The target is a bacterial PilT domain-containing protein.

Target sequence: MYPAPLRDFLMELAAAGQFRAKWSDEIHDEWTRNVLKNRDDLTIEQLGRTKDLMNAAVPDSVVDGYSDLVPALALPDPDDRHVLAAAIVSASDAIVTFNLSDFPRKTVSQYDIEVLHPDDFIHHQFRLNNAGVIIAAQLLSSSFEKPA

Starting minibinder sequence: RRFRLEFRNEEEFRRWYRERRERLSEEYPEQFPDPDRVSLEEVLAALYVEVSGEDLSVEEAIELFRAIFSHFLVELER

This is the structural model for those sequences.
């Protein structure tokens, strides 16, 4: 199951009570399309199983009810507005993204939402709860056990 | 469980993280010429390839991680 290590690390941090991860069906559809575009060896069924595992790992992670808000938002790429709308409706504290420029902090902070790169987010969690990050890293490392 | 990663404190985690970044940079110098610029998701993707035995390059694993987790939302616990 790709990519289990980062997913498992984030899920173990959430289980330790540091944060709750959230996403929408549109967020899942976006990464699914992007993966299929770049990996013709993968199928929509395989990625659908990844989505199902993500949703099952975090109870109440799926956000909906934001579609009416989308037209009122402005971002550099209008196709990213659904992410911000979902964050607002779910009262999320942060959007964690590899694509920081798509979510300008000046725009997003108006809604009391932070924008963080995943690496910065994990360092922030580590500083808030050193024991929690250490425990999550230990649990993640045990999930790496595979037959030789 | 055959593989276990244990950290007693933040210093052990940071030392492990630096070592993993340096190793990745040594093995893939064209992609990771500066170990100080290697991210945690890149380290975790490389570790996944190493321990899983799947026929997947480190570069492919990183690209897949970045696509799947391109963005997600966070509610902080109180």
């Amino acid at each position: 199951m790709y990519p289990a290590p980062l997913r498992d690390f984030l899920m173990e941090l959430a289980a330790a009570g540091q944060f709750r991860a959230k996403w929408s069906d549109e967020i899942h559809d976006e990464w699914t399309r992007n993966v299929l575009k770049n990996r013709d060896d993968l199928t929509i069924e395989q990625l659908g199983r990844t989505k199902d595992l993500m949703n099952a790992a975090v109870p109440d992670s799926v956000v909906d009810g934001y579609s009416d808000l989308v037209p009122a938002l402005a971002l550099p790429d209008p196709d990213d507005r659904h992410v911000l709308a979902a964050a607002i409706v779910s009262a999320s504290d942060a959007i964690v993204t590899f694509n920081l420029s798509d979510f300008p902090r000046k725009t997003v902070s108006q809604y009391d939402i932070e924008v963080l790169h995943p690496d910065d987010f994990i360092h922030h969690q580590f500083r808030l709860n050193n024991a929690g990050v250490i425990i999550a890293a230990q649990l993640l490392s045990s999930s790496f056990e595979k037959p030789a | 469980r055959r593989f276990r990663l244990e950290f007693r404190n933040e210093e052990e985690f940071r030392r492990w993280y630096r070592e993993r970044r340096e190793r990745l940079s040594e093995e893939y110098p064209e992609q990771f010429p500066d170990p100080d610029r290697v991210s945690l998701e890149e380290v975790l993707a490389a570790l996944y390839v190493e321990v899983s035995g799947e026929d997947l390059s480190v570069e492919e694993a990183i690209e897949l991680f970045r696509a799947i987790f391109s963005h997600f939302l966070v509610e902080l616990e109180r």

All structures and outcomes here are computed, and none has been checked by experiment.

## Step 1: Position 73

The binder receives phenylalanine in place of Leu73, a strand residue. The starting design, the first parent, has no reliably modelled placement and so no assignable contacts. Upon replacement, the complex is predicted to form less readily. The variant also lacks a placement, leaving the decline unexplained.

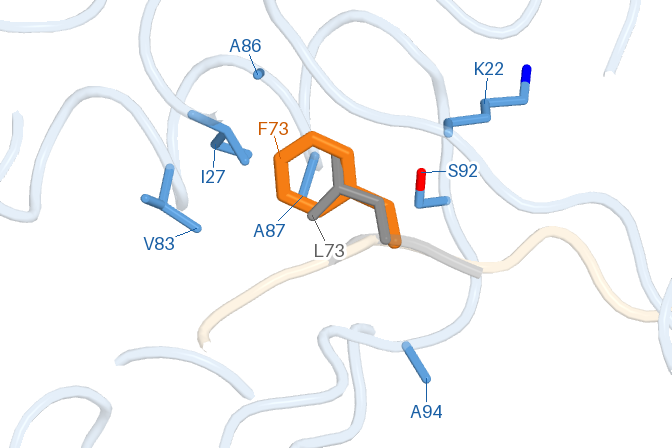
Phenylalanine (orange) in place of binder Leu73 (gray), with target residues including Lys22, Ala86 and Ala87 in blue. Throughout, dashed lines are the polar contacts of just the one model drawn; the discussion ignores those that don't recur across predictions.

## Step 2: Positions 6 and 74

Alanines stand in place of loop residue Glu6 and strand residue Val74. What they do to predicted binding is weaken it. The placement remains uncertain, so no contact accounts for this.

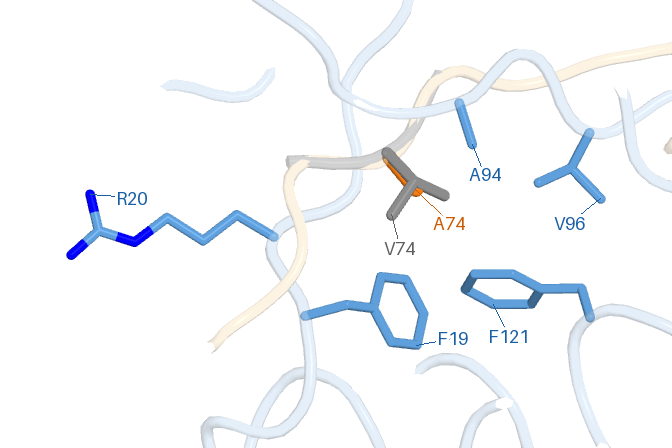
Alanine in place of Val74, near target Phe19, Val96 and Phe121.

## Step 3: Positions 44 and 67

Tryptophan goes in place of Leu44 in the second helix, and methionine in place of Ala67 in the third. Predicted recognition of the target roughly equals the parent's. Met67 rests against target Asn34, Val35 and Asn38, while Trp44 finds no consistent partner. Neither is kept.

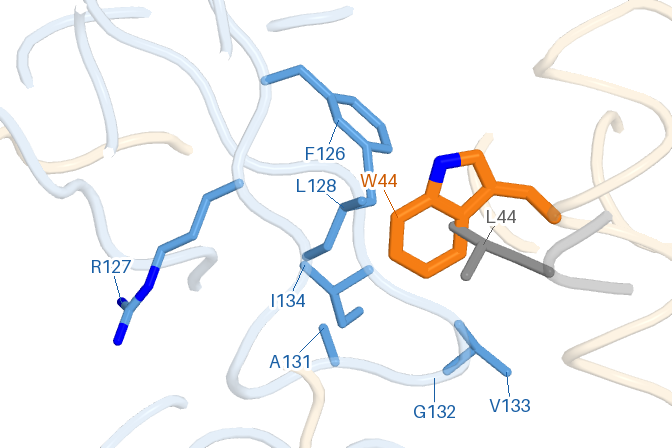
Tryptophan in place of Leu44, with the parent overlaid on the new pose, near target Phe126 and Val133.

## Step 4: Position 7

The loop receives glutamate in place of Phe7. With this applied, predicted binding is about the same. Neither design docks convincingly, so the step says little about the position, and the parent stays.

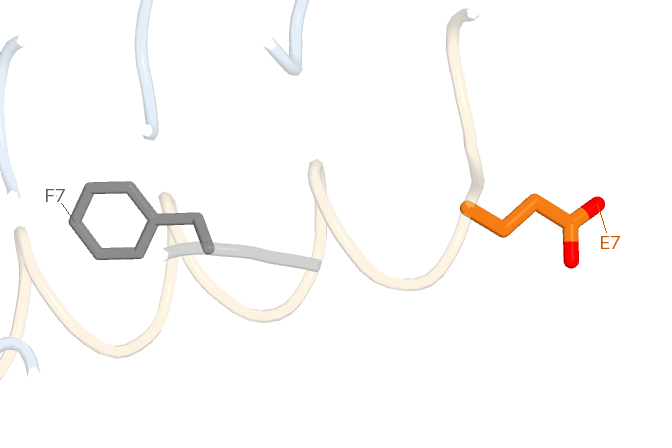
Glutamate in place of Phe7, with the parent overlaid on the new pose and no target residue close enough to draw.

## Step 5: Positions 13 and 65

Tyrosine goes in place of Phe13 in the first helix, and alanine in place of Phe65 in the third. Predicted affinity increases, and the variant becomes the parent. Tyr13 lies against target Leu13, Phe126 and Val133, while Ala65 makes no lasting contact. The ring may anchor on this hydrophobic patch, although removing Phe65 could matter as much.

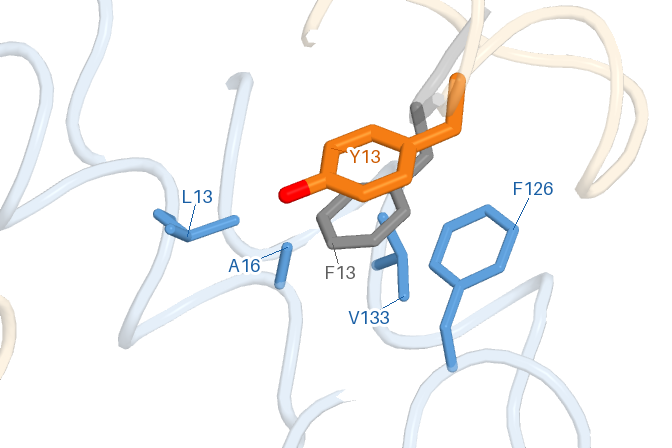
Tyrosine in place of Phe13, with the parent overlaid on the new pose, near target Leu13, Phe126 and Val133.

## Step 6: Positions 41 and 67

Phenylalanine goes in place of Glu41, which touches target Phe98, and leucine in place of Ala67, which grazes target Trp31 and Val35. The complex is predicted to form more readily, and both are carried forward.

The binder shifts. Phe41 contacts target Phe98 and Pro118 and hydrogen-bonds through its backbone to Asp119, while Leu67 reaches target Asn34, Val35 and Asn38. Binder Tyr13 gains a hydrogen bond to target His123. A ring plausibly suits the nonpolar surface at Phe98 better than a carboxylate, but neither replacement is tested alone.

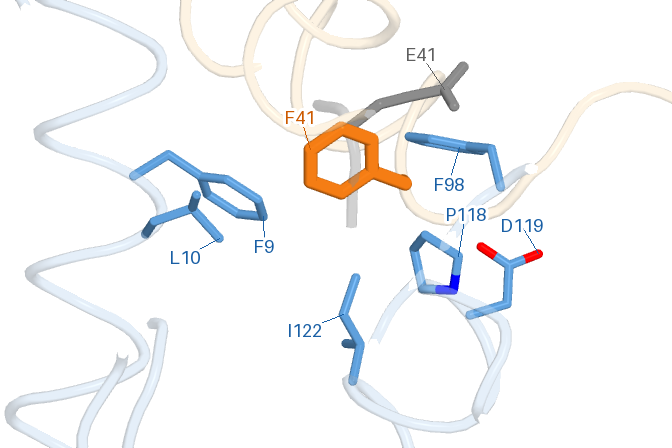
Phenylalanine in place of Glu41, near target Phe98, Pro118 and Asp119.

## Step 7: Positions 60 and 70

Leucine goes in place of Glu60, which forms a salt bridge with target Arg39 but lies near the like-charged Asp41. Asparagine goes in place of Ser70, whose backbone bonds to target Thr97 and Phe98. The pair leaves predicted binding essentially as is and is not kept. Asn70 adds a hydrogen bond to target Asn99, and binder Glu63 takes over the salt bridge, perhaps offsetting its loss.

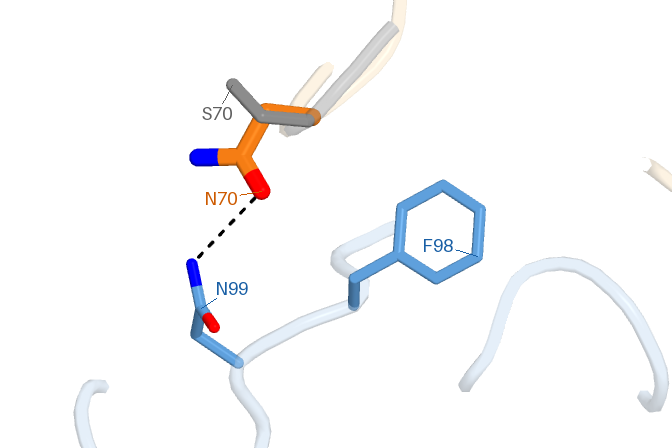
Asparagine in place of Ser70, near target Phe98 and Asn99.

## Step 8: Positions 40 and 56

Alanine goes in place of Leu40, which contacts target Ile122, His123 and Phe126, and methionine in place of Leu56, which touches target Tyr2. Modelled recognition is level with the parent's, and the parent stays. Ala40 retains a backbone bond to target Asp119 but loses His123 and Phe126; Met56 still meets Tyr2. Binder Phe7 picks up Phe126 and may compensate.

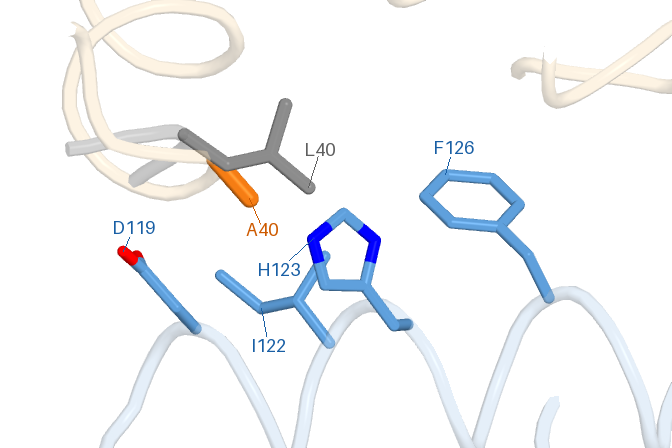
Alanine in place of Leu40, near target Asp119, Ile122, His123 and Phe126.

## Step 9: Positions 4, 69 and 77

The variant has alanine in place of Arg4, lysine in place of Phe69 and leucine in place of Glu77. Arg4 brushes target Ala136, Phe69 sits against target Leu6, Arg7, Leu10 and Met54, and Glu77 meets target Gln18 and Phe19. Predicted binding is sharply reduced, and no dependable placement remains. Putting a charge into the largely hydrophobic site of Phe69 is a likely, though unisolated, cause.

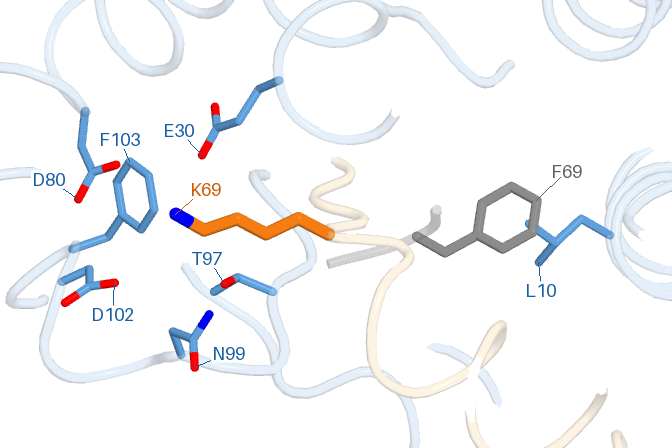
Lysine in place of Phe69, overlaid on the parent's pose, near target Leu10, Glu30 and Asp80.

## Step 10: Positions 7 and 75

Leucine goes in place of Phe7, which skims target Gly132, Val133 and Ile135, and glycine in place of Glu75, which forms salt bridges with target Arg20 and Lys22. Predicted affinity is roughly maintained, and the parent stays. Gly75 keeps the backbone pairing with Arg20, and Leu7 touches target Ile134. The salt bridges appear dispensable, unless new contacts mask their loss.

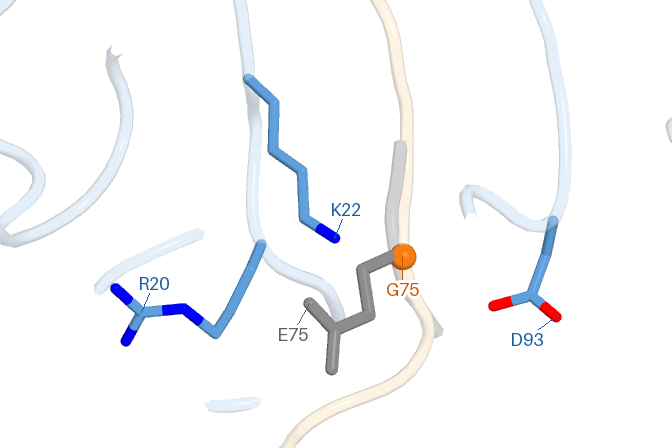
Glycine in place of Glu75, near target Arg20, Lys22 and Asp93.

## Step 11: Positions 40, 72 and 73

Phenylalanines go in place of Leu40 and Leu73, and tyrosine in place of Phe72. Leu40 lies along the target helix bearing Ile122, Phe72 contacts target Val96 and Phe121, and Leu73 meets target Lys22, Ala86 and Ala87. The complex is predicted to form less readily.

Phe73 touches more of the target, including Trp23, Ile27 and Val83, but Tyr72 loses Phe121 and binder Phe41 loses its bond to target Asp119. The extra bulk may disturb the fit, consistent with the decline for Phe73 alone in step 1.

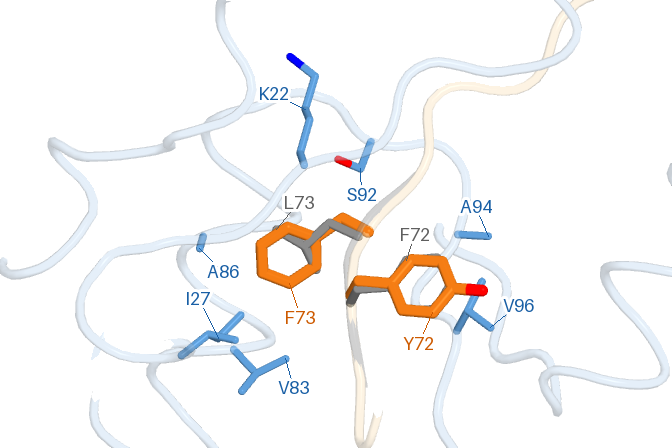
Phenylalanine in place of Leu73 and tyrosine in place of Phe72, near target Lys22, Ile27 and Val96.

## Step 12: Positions 9 and 75

Glutamine goes in place of Asn9, which has no regular target partner, and tryptophan in place of Glu75, beside target Arg20 and Lys22. Together they greatly weaken predicted binding, and the placement becomes uncertain. Since glycine is tolerated at 75, bulk is a likelier problem than lost charge, though Gln9 may contribute.

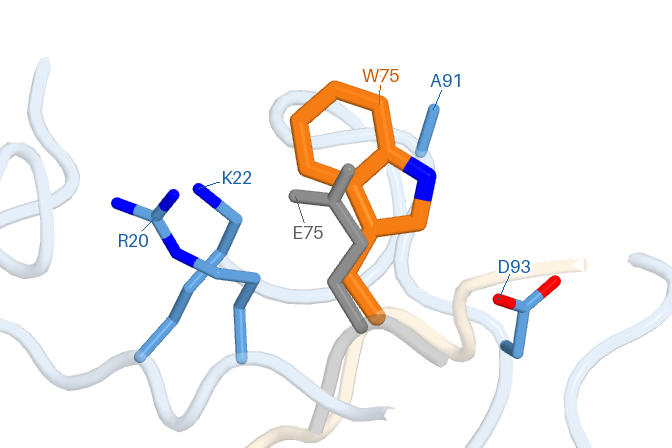
Tryptophan in place of Glu75, near target Arg20, Lys22 and Asp93.

## Step 13: Positions 44 and 67

Threonine goes in place of Leu44, which contacts target Phe9 and Ile122, and aspartate in place of Leu67, which covers target Asn34, Val35 and Asn38. Predicted recognition is poorer than the parent's. Thr44 retains only Phe9 and Asp67 only Val35, suggesting that shorter, polar side chains cover these surfaces less well.

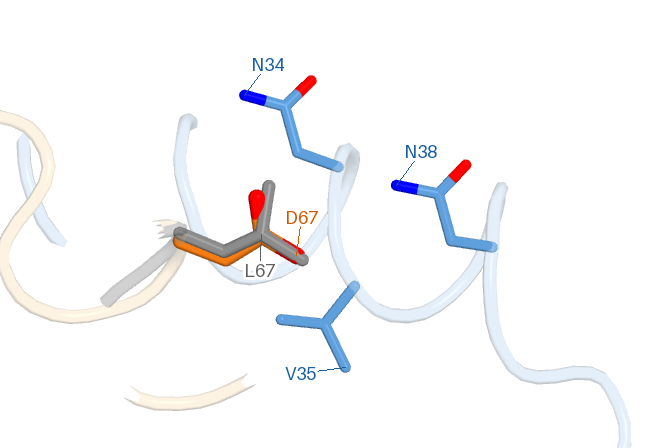
Aspartate in place of Leu67, near target Asn34, Val35 and Asn38.

## Step 14: Positions 41, 48 and 66

The variant has glutamine in place of Phe41, lysine in place of Tyr48 and methionine in place of Arg66. Phe41 and Arg66 both touch target Phe98, while Tyr48 contacts target Pro5 and Phe144 and hydrogen-bonds to Asp8. Predicted binding falls steeply, leaving no credible placement. Losing two interface rings probably matters, but the three effects cannot be separated.

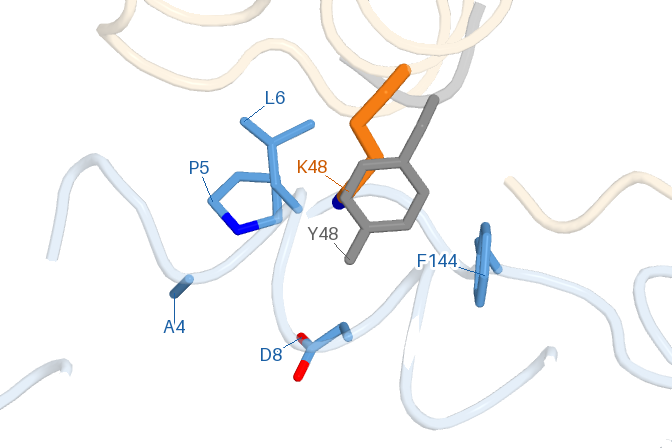
Lysine in place of Tyr48, overlaid on the parent's pose, near target Pro5, Asp8 and Phe144.

## Step 15: Positions 14, 40 and 51

Glutamates go in place of Arg14 and Val51, neither of which consistently touches the target, and isoleucine in place of Leu40, beside target Ile122, His123 and Phe126. Predicted affinity increases, and all three are carried forward.

Glu14 hydrogen-bonds to target His123, which binder Tyr13 releases. Ile40 contacts target Pro118, Asp119 and Ile122, and Glu51 just reaches target Leu139. Binder Phe7 and Glu10 now meet target Phe126. A better seating of the first helix may explain the gain, with no single replacement clearly responsible.

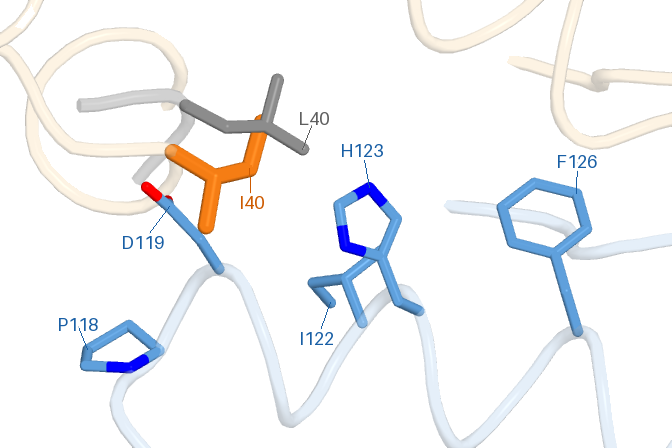
Isoleucine in place of Leu40, near target Pro118, Asp119 and Ile122.

## Step 16: Position 10

Glutamine goes in place of Glu10, which rests on target His123 and Phe126. The complex is predicted to form about as readily, and the parent stays. Gln10 only grazes target Arg127, while binder Tyr13 regains its bond to His123 and binder Tyr17 loses one to target Asp119. These exchanges may cancel out.

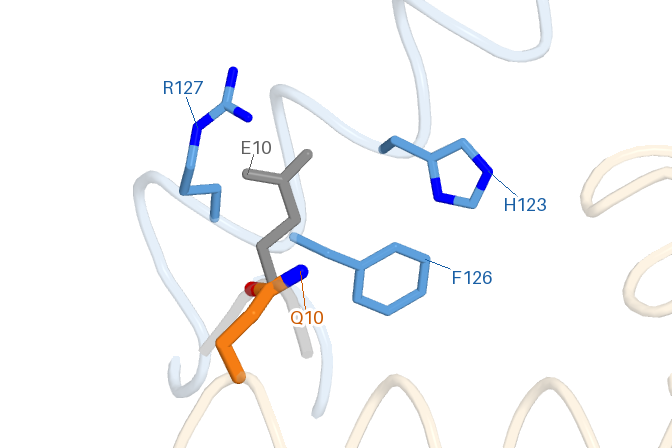
Glutamine in place of Glu10, near target His123, Phe126 and Arg127.

## Step 17: Position 10

Aspartate goes in place of Glu10, the same neighbor of target His123 and Phe126. It greatly strengthens predicted binding, and the variant becomes the parent.

The binder shifts, and Asp10 contacts target Arg127 and Leu128, hydrogen-bonding to the Leu128 backbone. Binder Tyr13 bonds to target His123, and binder Glu14 forms a salt bridge with Arg127. Because glutamate and glutamine perform alike, charge alone seems insufficient. The shorter side chain probably has the right reach for the backbone bond.

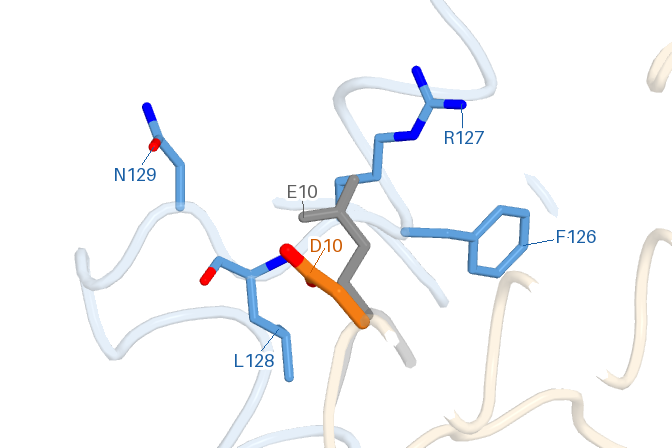
Aspartate in place of Glu10, with the parent overlaid on the new pose, near target Arg127 and Leu128.

## Step 18: Positions 7 and 13

Tyrosine goes in place of Phe7, which touches target Phe126, and proline in place of Tyr13, which engages target His123, Phe126 and Arg127. Predicted recognition is far poorer than the parent's. The binder moves, with Tyr7 meeting target Gln138 and Pro13 meeting target Ile134, and binder Asp10 and Glu14 both lose Arg127. Proline removes the ring and may distort the first helix, though its effect is not isolated.

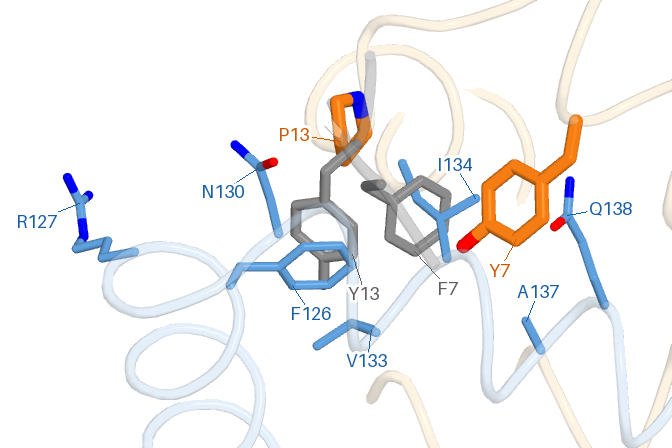
Proline in place of Tyr13 and tyrosine in place of Phe7, near target Phe126, Ile134 and Gln138.

## The resulting design

The best design comes from step 17, with a confidently modelled interface and far better predicted binding than the start. Its replacements are Asp10, Tyr13, Glu14, Ile40, Phe41, Glu51, Ala65 and Leu67.

Final sequence: RRFRLEFRNDEEYERWYRERRERLSEEYPEQFPDPDRVSIFEVLAALYVEESGEDLSVEEAIELARLIFSHFLVELER

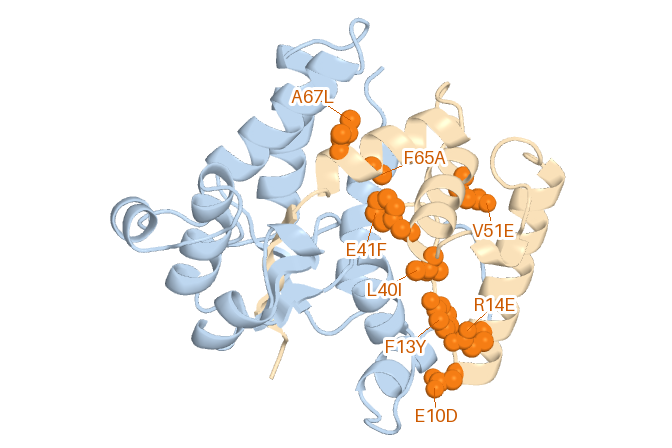
The final complex, with the target pale blue, the binder pale orange and side chains that differ from the start as orange spheres.

## What the predictions favor

In the binder's first helix, the predictions favor a short aspartate at 10, bonded to the target's Leu128 backbone; this is the only gain traced to a single replacement. Beside it, they favor tyrosine at 13 against target His123 and Phe126, and glutamate at 14 opposite target Arg127.

The other helices supply hydrophobic contacts. Binder Phe41, Leu44, Tyr48 and Phe69 surround target Phe9, Ile40 meets target Ile122, and Leu67 covers target Val35. Binder residues 70 and 72 to 75 pair backbone to backbone with the target, including Arg20, Lys22, Val96 and Phe98, with the side chains of Phe72 and Val74 against target Phe121.

The predictions disfavor phenylalanine at binder position 73. On the weaker evidence of combined replacements, they also disfavor tryptophan at 75, alanine at 74, proline at 13, and polar or charged substitutes at 41, 44, 48, 67 and 69.